# Design review of a minibinder against dTDP-4-dehydrorhamnose 3,5-epimerase

The target is dTDP-4-dehydrorhamnose 3,5-epimerase.

Target sequence: MLEDVYLTSLKIIENPKGNILHGLKNTEEVFSQFGEAYFSKIKKGEIKGWKKHSKMKLNIIVPLGAIKFYLIDHKKGSSTYNMNMKVELSLLNYSRLTVPPGCWIAFEGMEEDNMLLNIASITHDPSEAETRDFSYFSI

Starting binder sequence: MDENELRILKKIKDLKQKIENGEAFLRYAQIELARKRAEGASPASIAETEEEIRELEAGLAETRAQ

Structure prediction before any mutation:
């Protein structure tokens, strides 16, 4: 388990007209600030990543399908430096994944139609992000 | 309360947070394993989740020993 990576159970409020899926509240300890929110889709078997942010904190939810996340801790001074983990998100045991700055993240589509929501702490800024092909790390 | 006592209390709080977070990941992985078995997932997919659980259990045991 990687330092400062959190998994938080989220509420689903049952409603016969359609359920309400909770996301993120600005009163939660993992919330730092709001920069932007976006959805990203990924086809079954496709992989996006690696990406590492030096400033952006990610709060990720998968409201459709299933997406497998790959993380590598490259946070300077981290007690789990260079360790890795994997976690699959979906509506099963509906949860939010919090990824601090300094971790490499990649993700893979597990079902036919998959969508994540990222609630990011800053707006997109290429100067604080690095990218690498998925093959760059042996994981 | 003196500075040394405050430092010890913060360390205890930090360790409790690590344990709680590790337990959250472990419960999540156990639910995932149960789902894979019920749906007849591949042996390779099941083995991957079983290994993740072993790693989480080992990490929790190490943290609890501190």
């Amino acid at each position: 388990m990687l330092e400062d990576v959190y998994l938080t159970s989220l509420k689903i409020i049952e409603n016969p007209k359609g359920n309400i899926l909770h996301g993120l509240k600005n009163t939660e300890e993992v919330f730092s600030q709001f920069g932007e929110a976006y959805f990203s889709k990924i086809k079954k078997g496709e992989i996006k990543g690696w990406k590492k942010h030096s400033k952006m904190k990610l709060n990720i939810i998968v409201p459709l399908g299933a997406i497998k996340f790959y993380l590598i801790d490259h946070k300077k001074g981290s007690s789990t430096y260079n360790m890795n983990m994997k976690v699959e998100l979906s509506l099963l045991n509906y949860s939010r994944l919090t990824v601090p700055p300094g971790c490499w993240i990649a993700f893979e589509g597990m079902e036919e139609d998959n969508m994540l929501l990222n609630i990011a702490s800053i707006t997109h800024d290429p100067s604080e992000a690095e990218t690498r092909d998925f093959s760059y790390f042996s994981i | 309360m003196d500075e040394n006592e405050l430092r010890i209390l913060k360390k205890i709080k930090d360790l409790k947070q690590k344990i709680e977070n590790g337990e959250a990941f472990l419960r999540y992985a156990q639910i995932e394993l149960a789902r894979k078995r019920a749906e007849g997932a591949s042996p390779a997919s099941i083995a991957e989740t079983e290994e993740e659980i072993r790693e989480l259990e080992a990490g929790l045991a190490e943290t609890r020993a501190q």

All structures and outcomes described here are computed predictions, not experimental measurements.

## Lysine 18 to methionine and leucine 56 to arginine

In the starting binder, the first parent, Lys18 on helix 1 and Leu56 on helix 2 only graze target Met1. Predicted binding outlook for this pair: strongly negative. The mutant cannot be placed reliably on the target, and the parent stays. Such marginal contacts do not explain the loss.

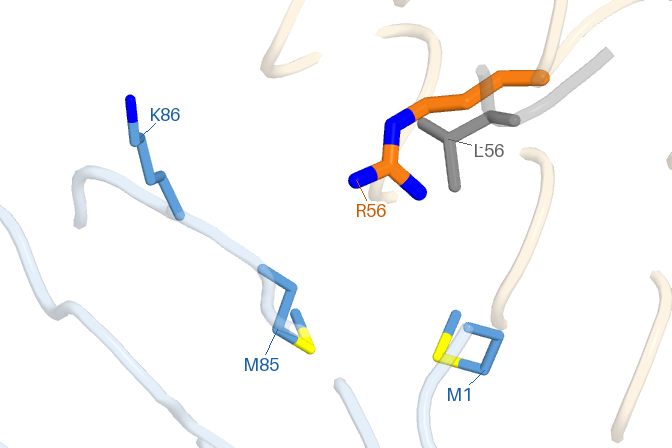
Leucine 56 to arginine, with the old side chain gray, the new one orange, and target Met1, Met85 and Lys86 blue. The close-ups each come from a single predicted structure, whose polar contacts are dashed; a bond that most other predictions lack is treated as absent in the text.

## Asparagine 21 to aspartate and tyrosine 28 to glutamine

On helix 1, Asn21 touches target Met1 and Tyr6 and hydrogen-bonds to the Val5 and Leu7 backbones. Binder Tyr28 lies against target Leu7, Val87, Glu88, Asn93 and Ser95, bonding to the Glu88 backbone. Bottom line on these changes: much poorer predicted binding. No dependable pose emerges, and neither is kept. Aspartate cannot donate hydrogen bonds as asparagine does, which may contribute.

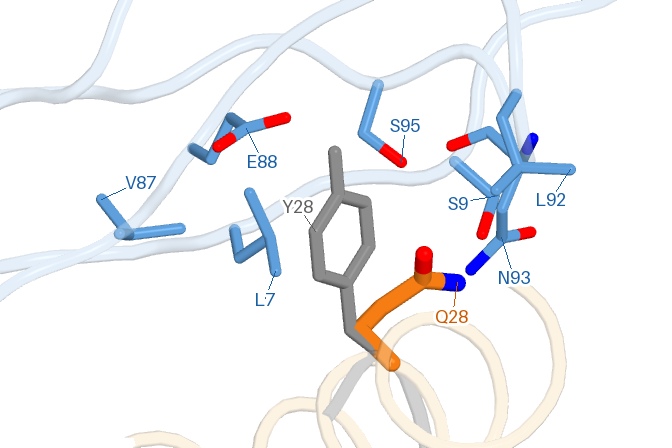
Tyrosine 28 to glutamine, overlaid on the parent's pose near target Leu7, Glu88 and Asn93.

## Arginine 35 to valine

Binder Arg35, on helix 1, forms a salt bridge with target Glu88 and touches Leu92. With valine there, predicted target binding is preserved, and the parent stays. Val35 still meets target Leu92 but gives up the salt bridge, which therefore seems dispensable.

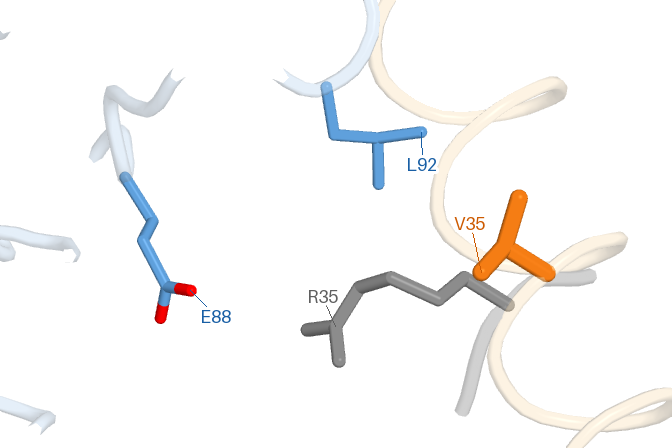
Arginine 35 to valine beside target Glu88 and Leu92.

## Tyrosine 28 to serine

Serine replaces the binder ring that spans target Leu7, Val87, Glu88, Asn93 and Ser95. Predicted binding outlook: positive, making this mutant the parent. Ser28 hydrogen-bonds to target Asn93, while binder Ala24 gains target Leu7 and binder Phe25 gains target Val87 and Leu97. Removing the bulky ring probably lets these neighbors settle against the hydrophobic strand surface.

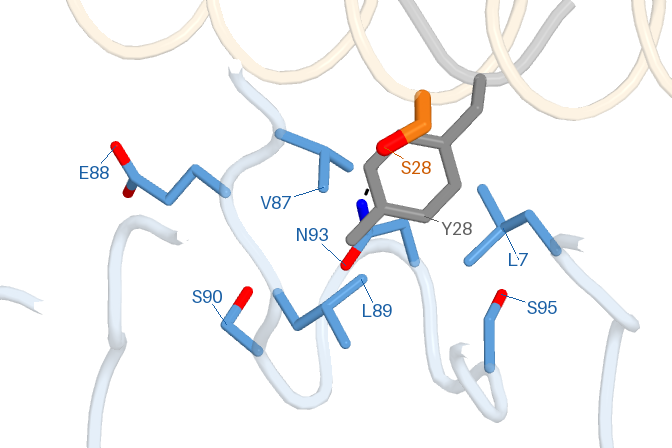
Tyrosine 28 to serine among target Leu7, Val87, Glu88 and Asn93.

## Glycine 59 to asparagine

Gly59, on binder helix 2, has no lasting contact with the target. Bottom line on asparagine here: predicted binding is essentially unaffected, and the change is dropped. Asn59 just brushes target Met1, and binder Glu48 loses its packing against target Lys86. The position appears peripheral.

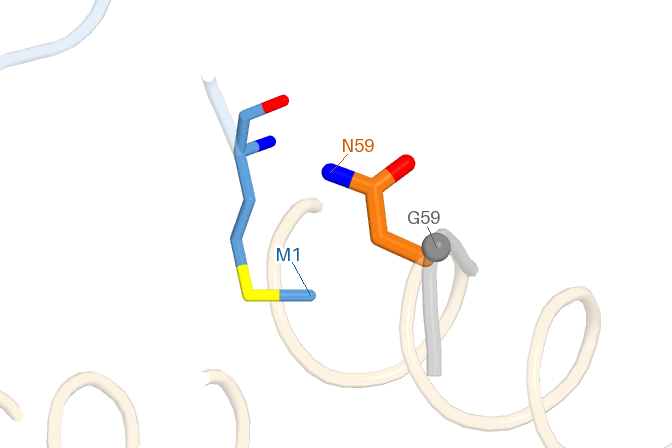
Glycine 59 to asparagine near target Met1.

## Phenylalanine 25 to arginine and glutamate 48 to leucine

Phe25, on helix 1, nestles among target Met1, Val5, Tyr6, Leu7, Met85, Val87 and Leu97. Glu48, on helix 2, pairs with target Lys68 and Lys86. In this mutant, modelled target binding is greatly diminished, so the parent stands. Arg25 retains only target Met1 and Met85, and Leu48 makes no persistent contact. A charge on a hydrophobic patch and the missing salt bridges could both be responsible.

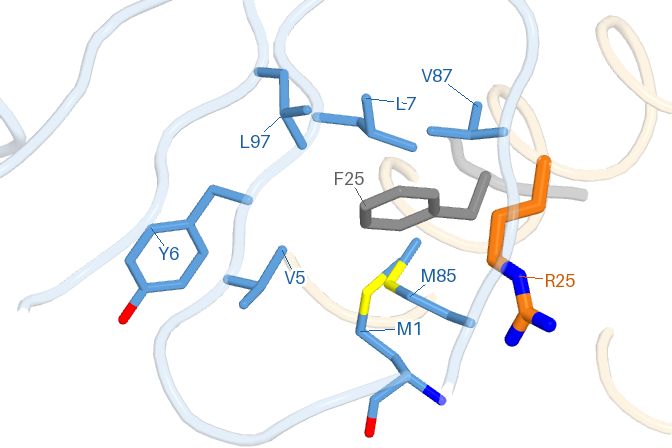
Phenylalanine 25 to arginine among target Leu7, Met85, Val87 and Leu97.

## Lysine 13 to arginine and asparagine 21 to serine

Lys13, on helix 1, forms a salt bridge with target Glu29. Binder Asn21 touches target Tyr6 and bonds to the Val5 and Leu7 backbones. The computed binding outlook is positive, and both changes enter the parent.

Arg13 keeps the bridge and adds packing against target Glu29, while Ser21 retains target Tyr6 and the Leu7 bond. Binder Ala24 gains a backbone hydrogen bond to target Asn93, and binder Glu32 takes over from Glu48 in pairing with target Lys68. The smaller serine may seat the helix better, though this mutant cannot separate the two changes.

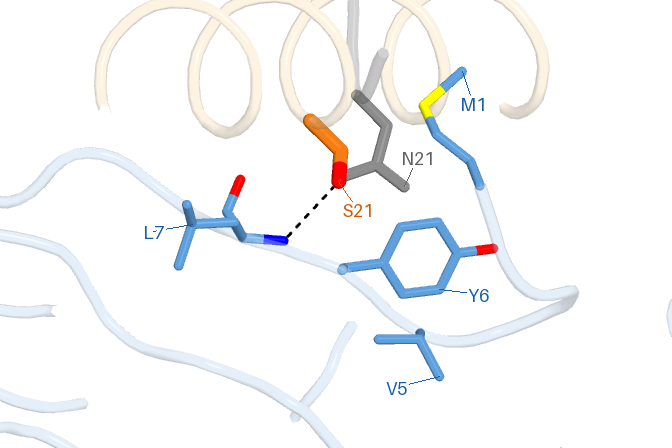
Asparagine 21 to serine beside target Val5, Tyr6 and Leu7.

## Serine 21 to asparagine and serine 28 to aspartate

Binder Ser21 bonds to the target's Leu7 backbone, and Ser28 to target Asn93. Bottom line on replacing both: far poorer predicted binding. The mutant has no convincing pose, and the serines stay. Since earlier parents tolerate Asn21, suspicion falls on Asp28, whose charge may sit badly near target Glu88 and the hydrophobic patch.

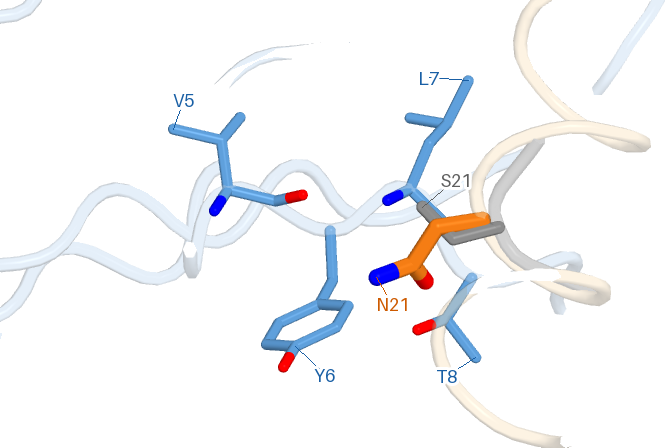
Serine 21 to asparagine, overlaid on the parent's pose near target Val5, Tyr6, Leu7 and Thr8.

## Serine 21 to methionine and arginine 35 to histidine

Binder Ser21 rests against target Tyr6 and bonds to Leu7, while Arg35 pairs with target Glu88. With methionine and histidine in their places, expected target binding is sharply diminished. Placement is uncertain, and neither change is kept. The salt bridge seems expendable in the Val35 mutant, so crowding by Met21, which also lacks a hydroxyl, is the likelier cause.

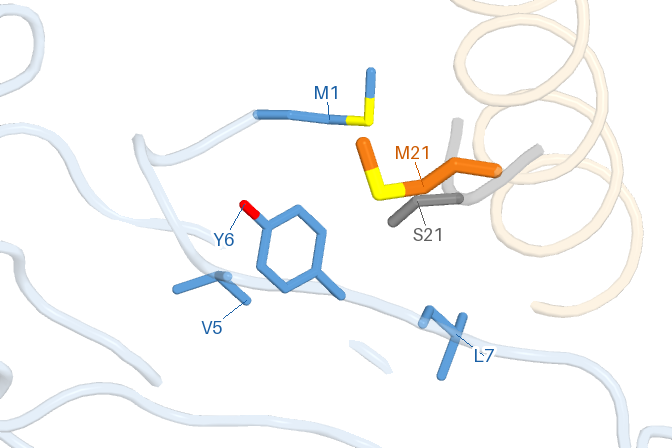
Serine 21 to methionine near target Met1, Val5, Tyr6 and Leu7.

## Arginine 13 to lysine and lysine 18 to alanine

Binder Arg13 packs and pairs with target Glu29, while Lys18 skims target Met1 and Tyr6. Predicted binding outlook: negative, leaving the parent in place. Lys13 keeps both interactions with target Glu29, and Ala18 still skims target Met1. The contacts offer no clear explanation.

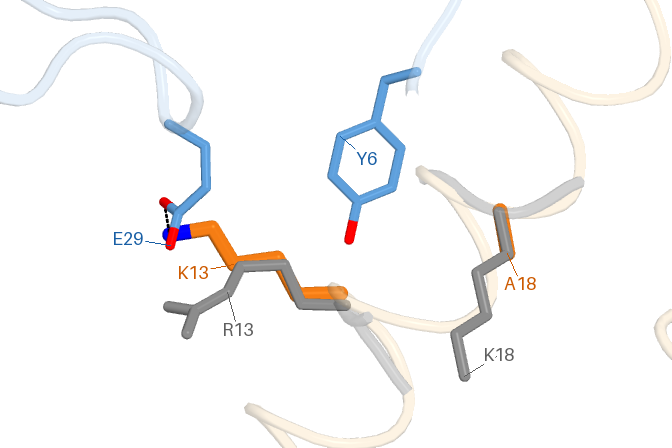
Arginine 13 to lysine and lysine 18 to alanine, with target Tyr6 and Glu29.

## Alanine 24 to phenylalanine

Ala24, on helix 1, touches target Leu7 and bonds through its backbone to target Asn93. Bottom line on phenylalanine here: much poorer modelled binding, so alanine stays. Phe24 adds target Val87, Leu89 and Ser95, but the binder shifts. Its Ser21 loses the bond to target Leu7, and both Ser21 and Phe25 leave target Tyr6. The ring probably wedges the helix away from more valuable contacts.

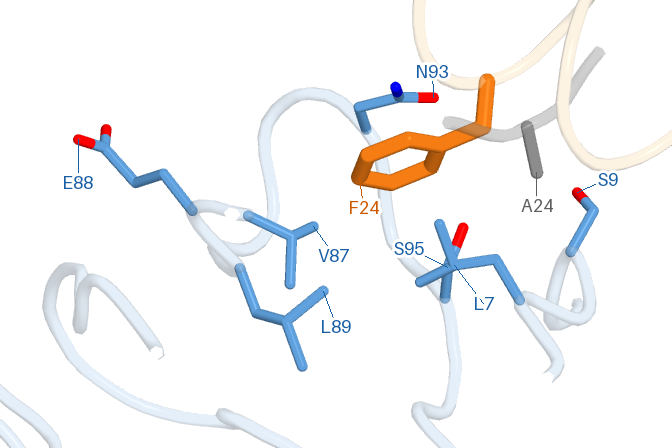
Alanine 24 to phenylalanine among target Leu7, Val87, Leu89 and Asn93.

## Arginine 13 to serine

Serine removes the long, charged binder side chain that pairs with target Glu29. Predicted target binding is preserved in this mutant, and the parent is unchanged. Ser13 makes no stable contact, but binder Lys10 now pairs with target Glu29 and may compensate.

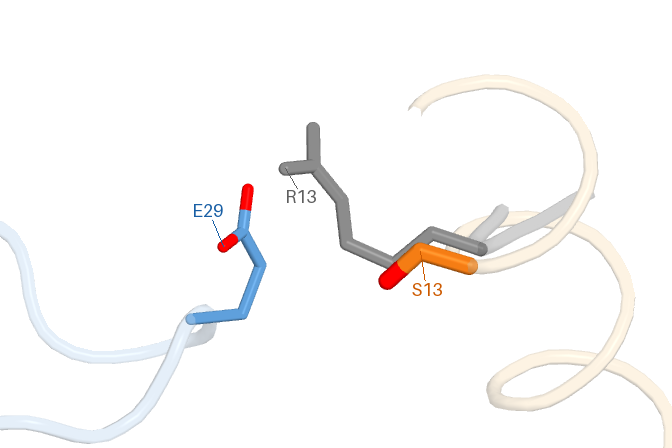
Arginine 13 to serine near target Glu29.

## Arginine 13 to glutamate

Glutamate reverses the charge of the same binder residue, the partner of target Glu29. Computed binding outlook: neutral, and Arg13 stays. Glu13 has no steady hold on the target, suggesting that this salt bridge matters little. That points to Ala18 as the likelier liability in the earlier Lys13 and Ala18 mutant.

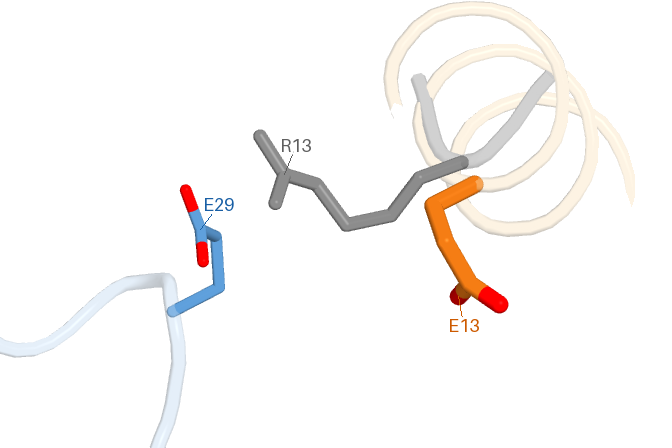
Arginine 13 to glutamate near target Glu29.

## Phenylalanine 25 to valine and isoleucine 31 to glutamate

Binder Phe25 covers target Tyr6, Leu7, Met85, Val87 and Leu97, while Ile31, further along helix 1, leans on the target loop at Leu92 and Asn93. Bottom line on this pair: far poorer predicted binding. No reliable pose is found, and both changes are dropped. Valine is probably too short to cover the patch, and glutamate may be too polar beside target Leu92.

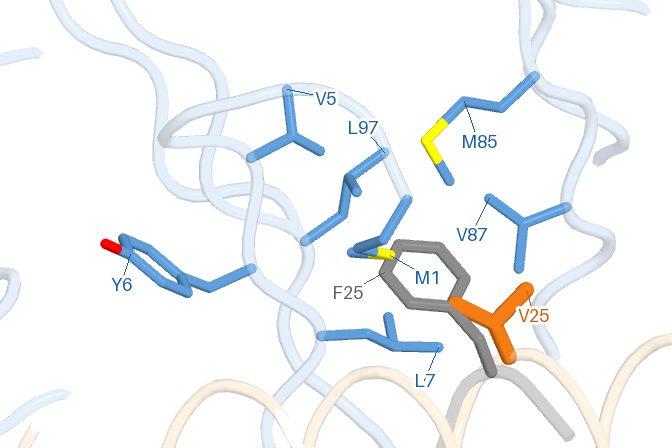
Phenylalanine 25 to valine among target Tyr6, Leu7, Met85, Val87 and Leu97.

## Serine 21 to leucine and phenylalanine 25 to asparagine

Binder Ser21 supplies the hydrogen bond to target Leu7, and Phe25 fills the adjoining hydrophobic patch. In this mutant, computed target binding is diminished, so the parent stands. The binder docks differently, with Leu21 against target Met1, Leu2, Met83 and Met85, and Asn25 bonded to the target's Asn84 and Lys86 backbones. Swapping the polar and hydrophobic positions seems to spoil the original fit.

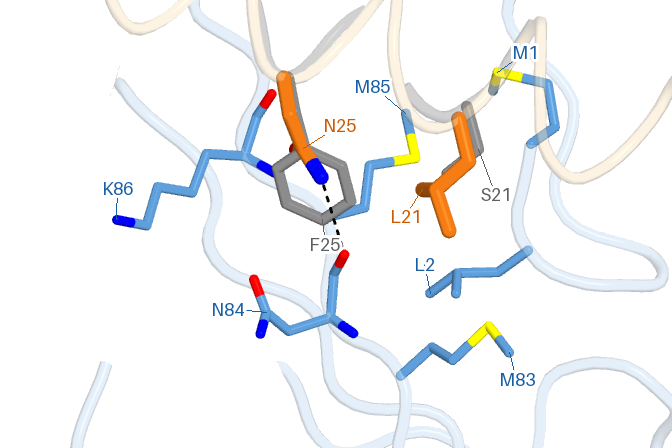
Serine 21 to leucine and phenylalanine 25 to asparagine, with the parent overlaid on the new pose near target Met83, Asn84, Met85 and Lys86.

## Glutamine 17 to methionine and alanine 24 to threonine

Gln17, on helix 1, touches target Tyr6, while binder Ala24 meets target Leu7 and bonds to Asn93. Predicted binding outlook: positive, and both changes are kept. Met17 packs against target Tyr6 and Glu29, and Thr24 adds target Ser9 while retaining alanine's contacts. Both plausibly extend the packing without dislodging the helix, but neither can be credited alone.

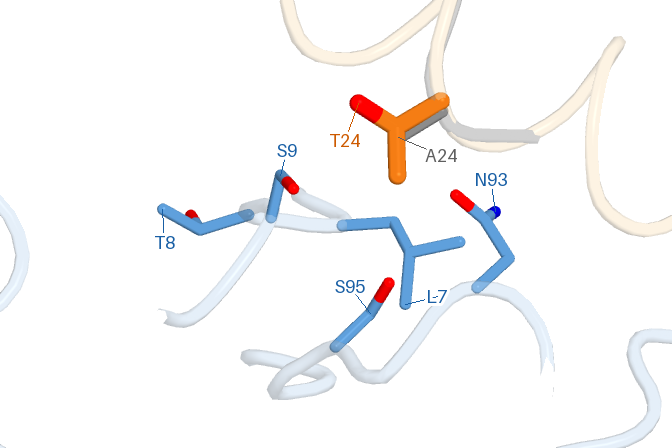
Alanine 24 to threonine beside target Leu7, Ser9 and Asn93.

## The resulting design and what the target favors

The best design carries lysine 13 to arginine, glutamine 17 to methionine, asparagine 21 to serine, alanine 24 to threonine and tyrosine 28 to serine. Its predicted binding is far better than the starting binder's, and its interface is modelled with confidence.

Final binder sequence: MDENELRILKKIRDLKMKIESGETFLRSAQIELARKRAEGASPASIAETEEEIRELEAGLAETRAQ

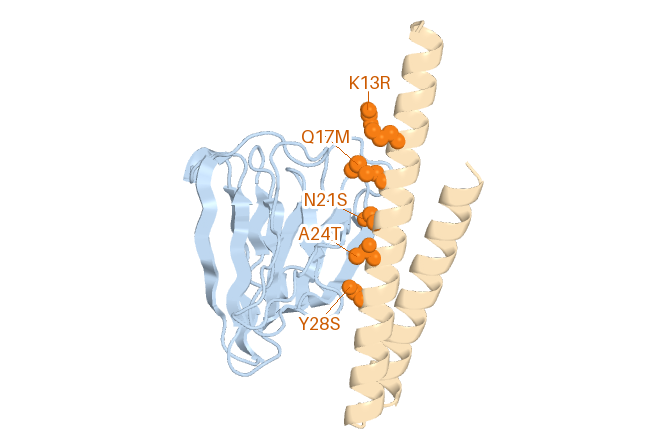
The final complex, with the target pale blue, the binder pale orange, and side chains that differ from the start as orange spheres.

The predictions favor an interface carried by binder helix 1, with a large hydrophobic side chain, Phe25, over target Tyr6, Leu7, Met85, Val87 and Leu97. Around it they favor small residues: Ser21 bonding to the target's Leu7 backbone, Ser28 bonding to target Asn93, and alanine or threonine at position 24. Hydrophobic Met17 and Ile31 flank this core, against target Tyr6 and Leu92 respectively, though neither is tested alone. The salt bridges from binder positions 13 and 35 appear optional, while the value of those from Glu32 and Glu48 remains unresolved.

The predictions disfavor aromatic bulk at binder positions 24 and 28, even when it touches more of the target. On the less certain evidence of paired changes, they also disfavor small or polar residues at 25, large hydrophobic residues at 21, acidic residues at 21, 28 or 31, and replacing Lys18.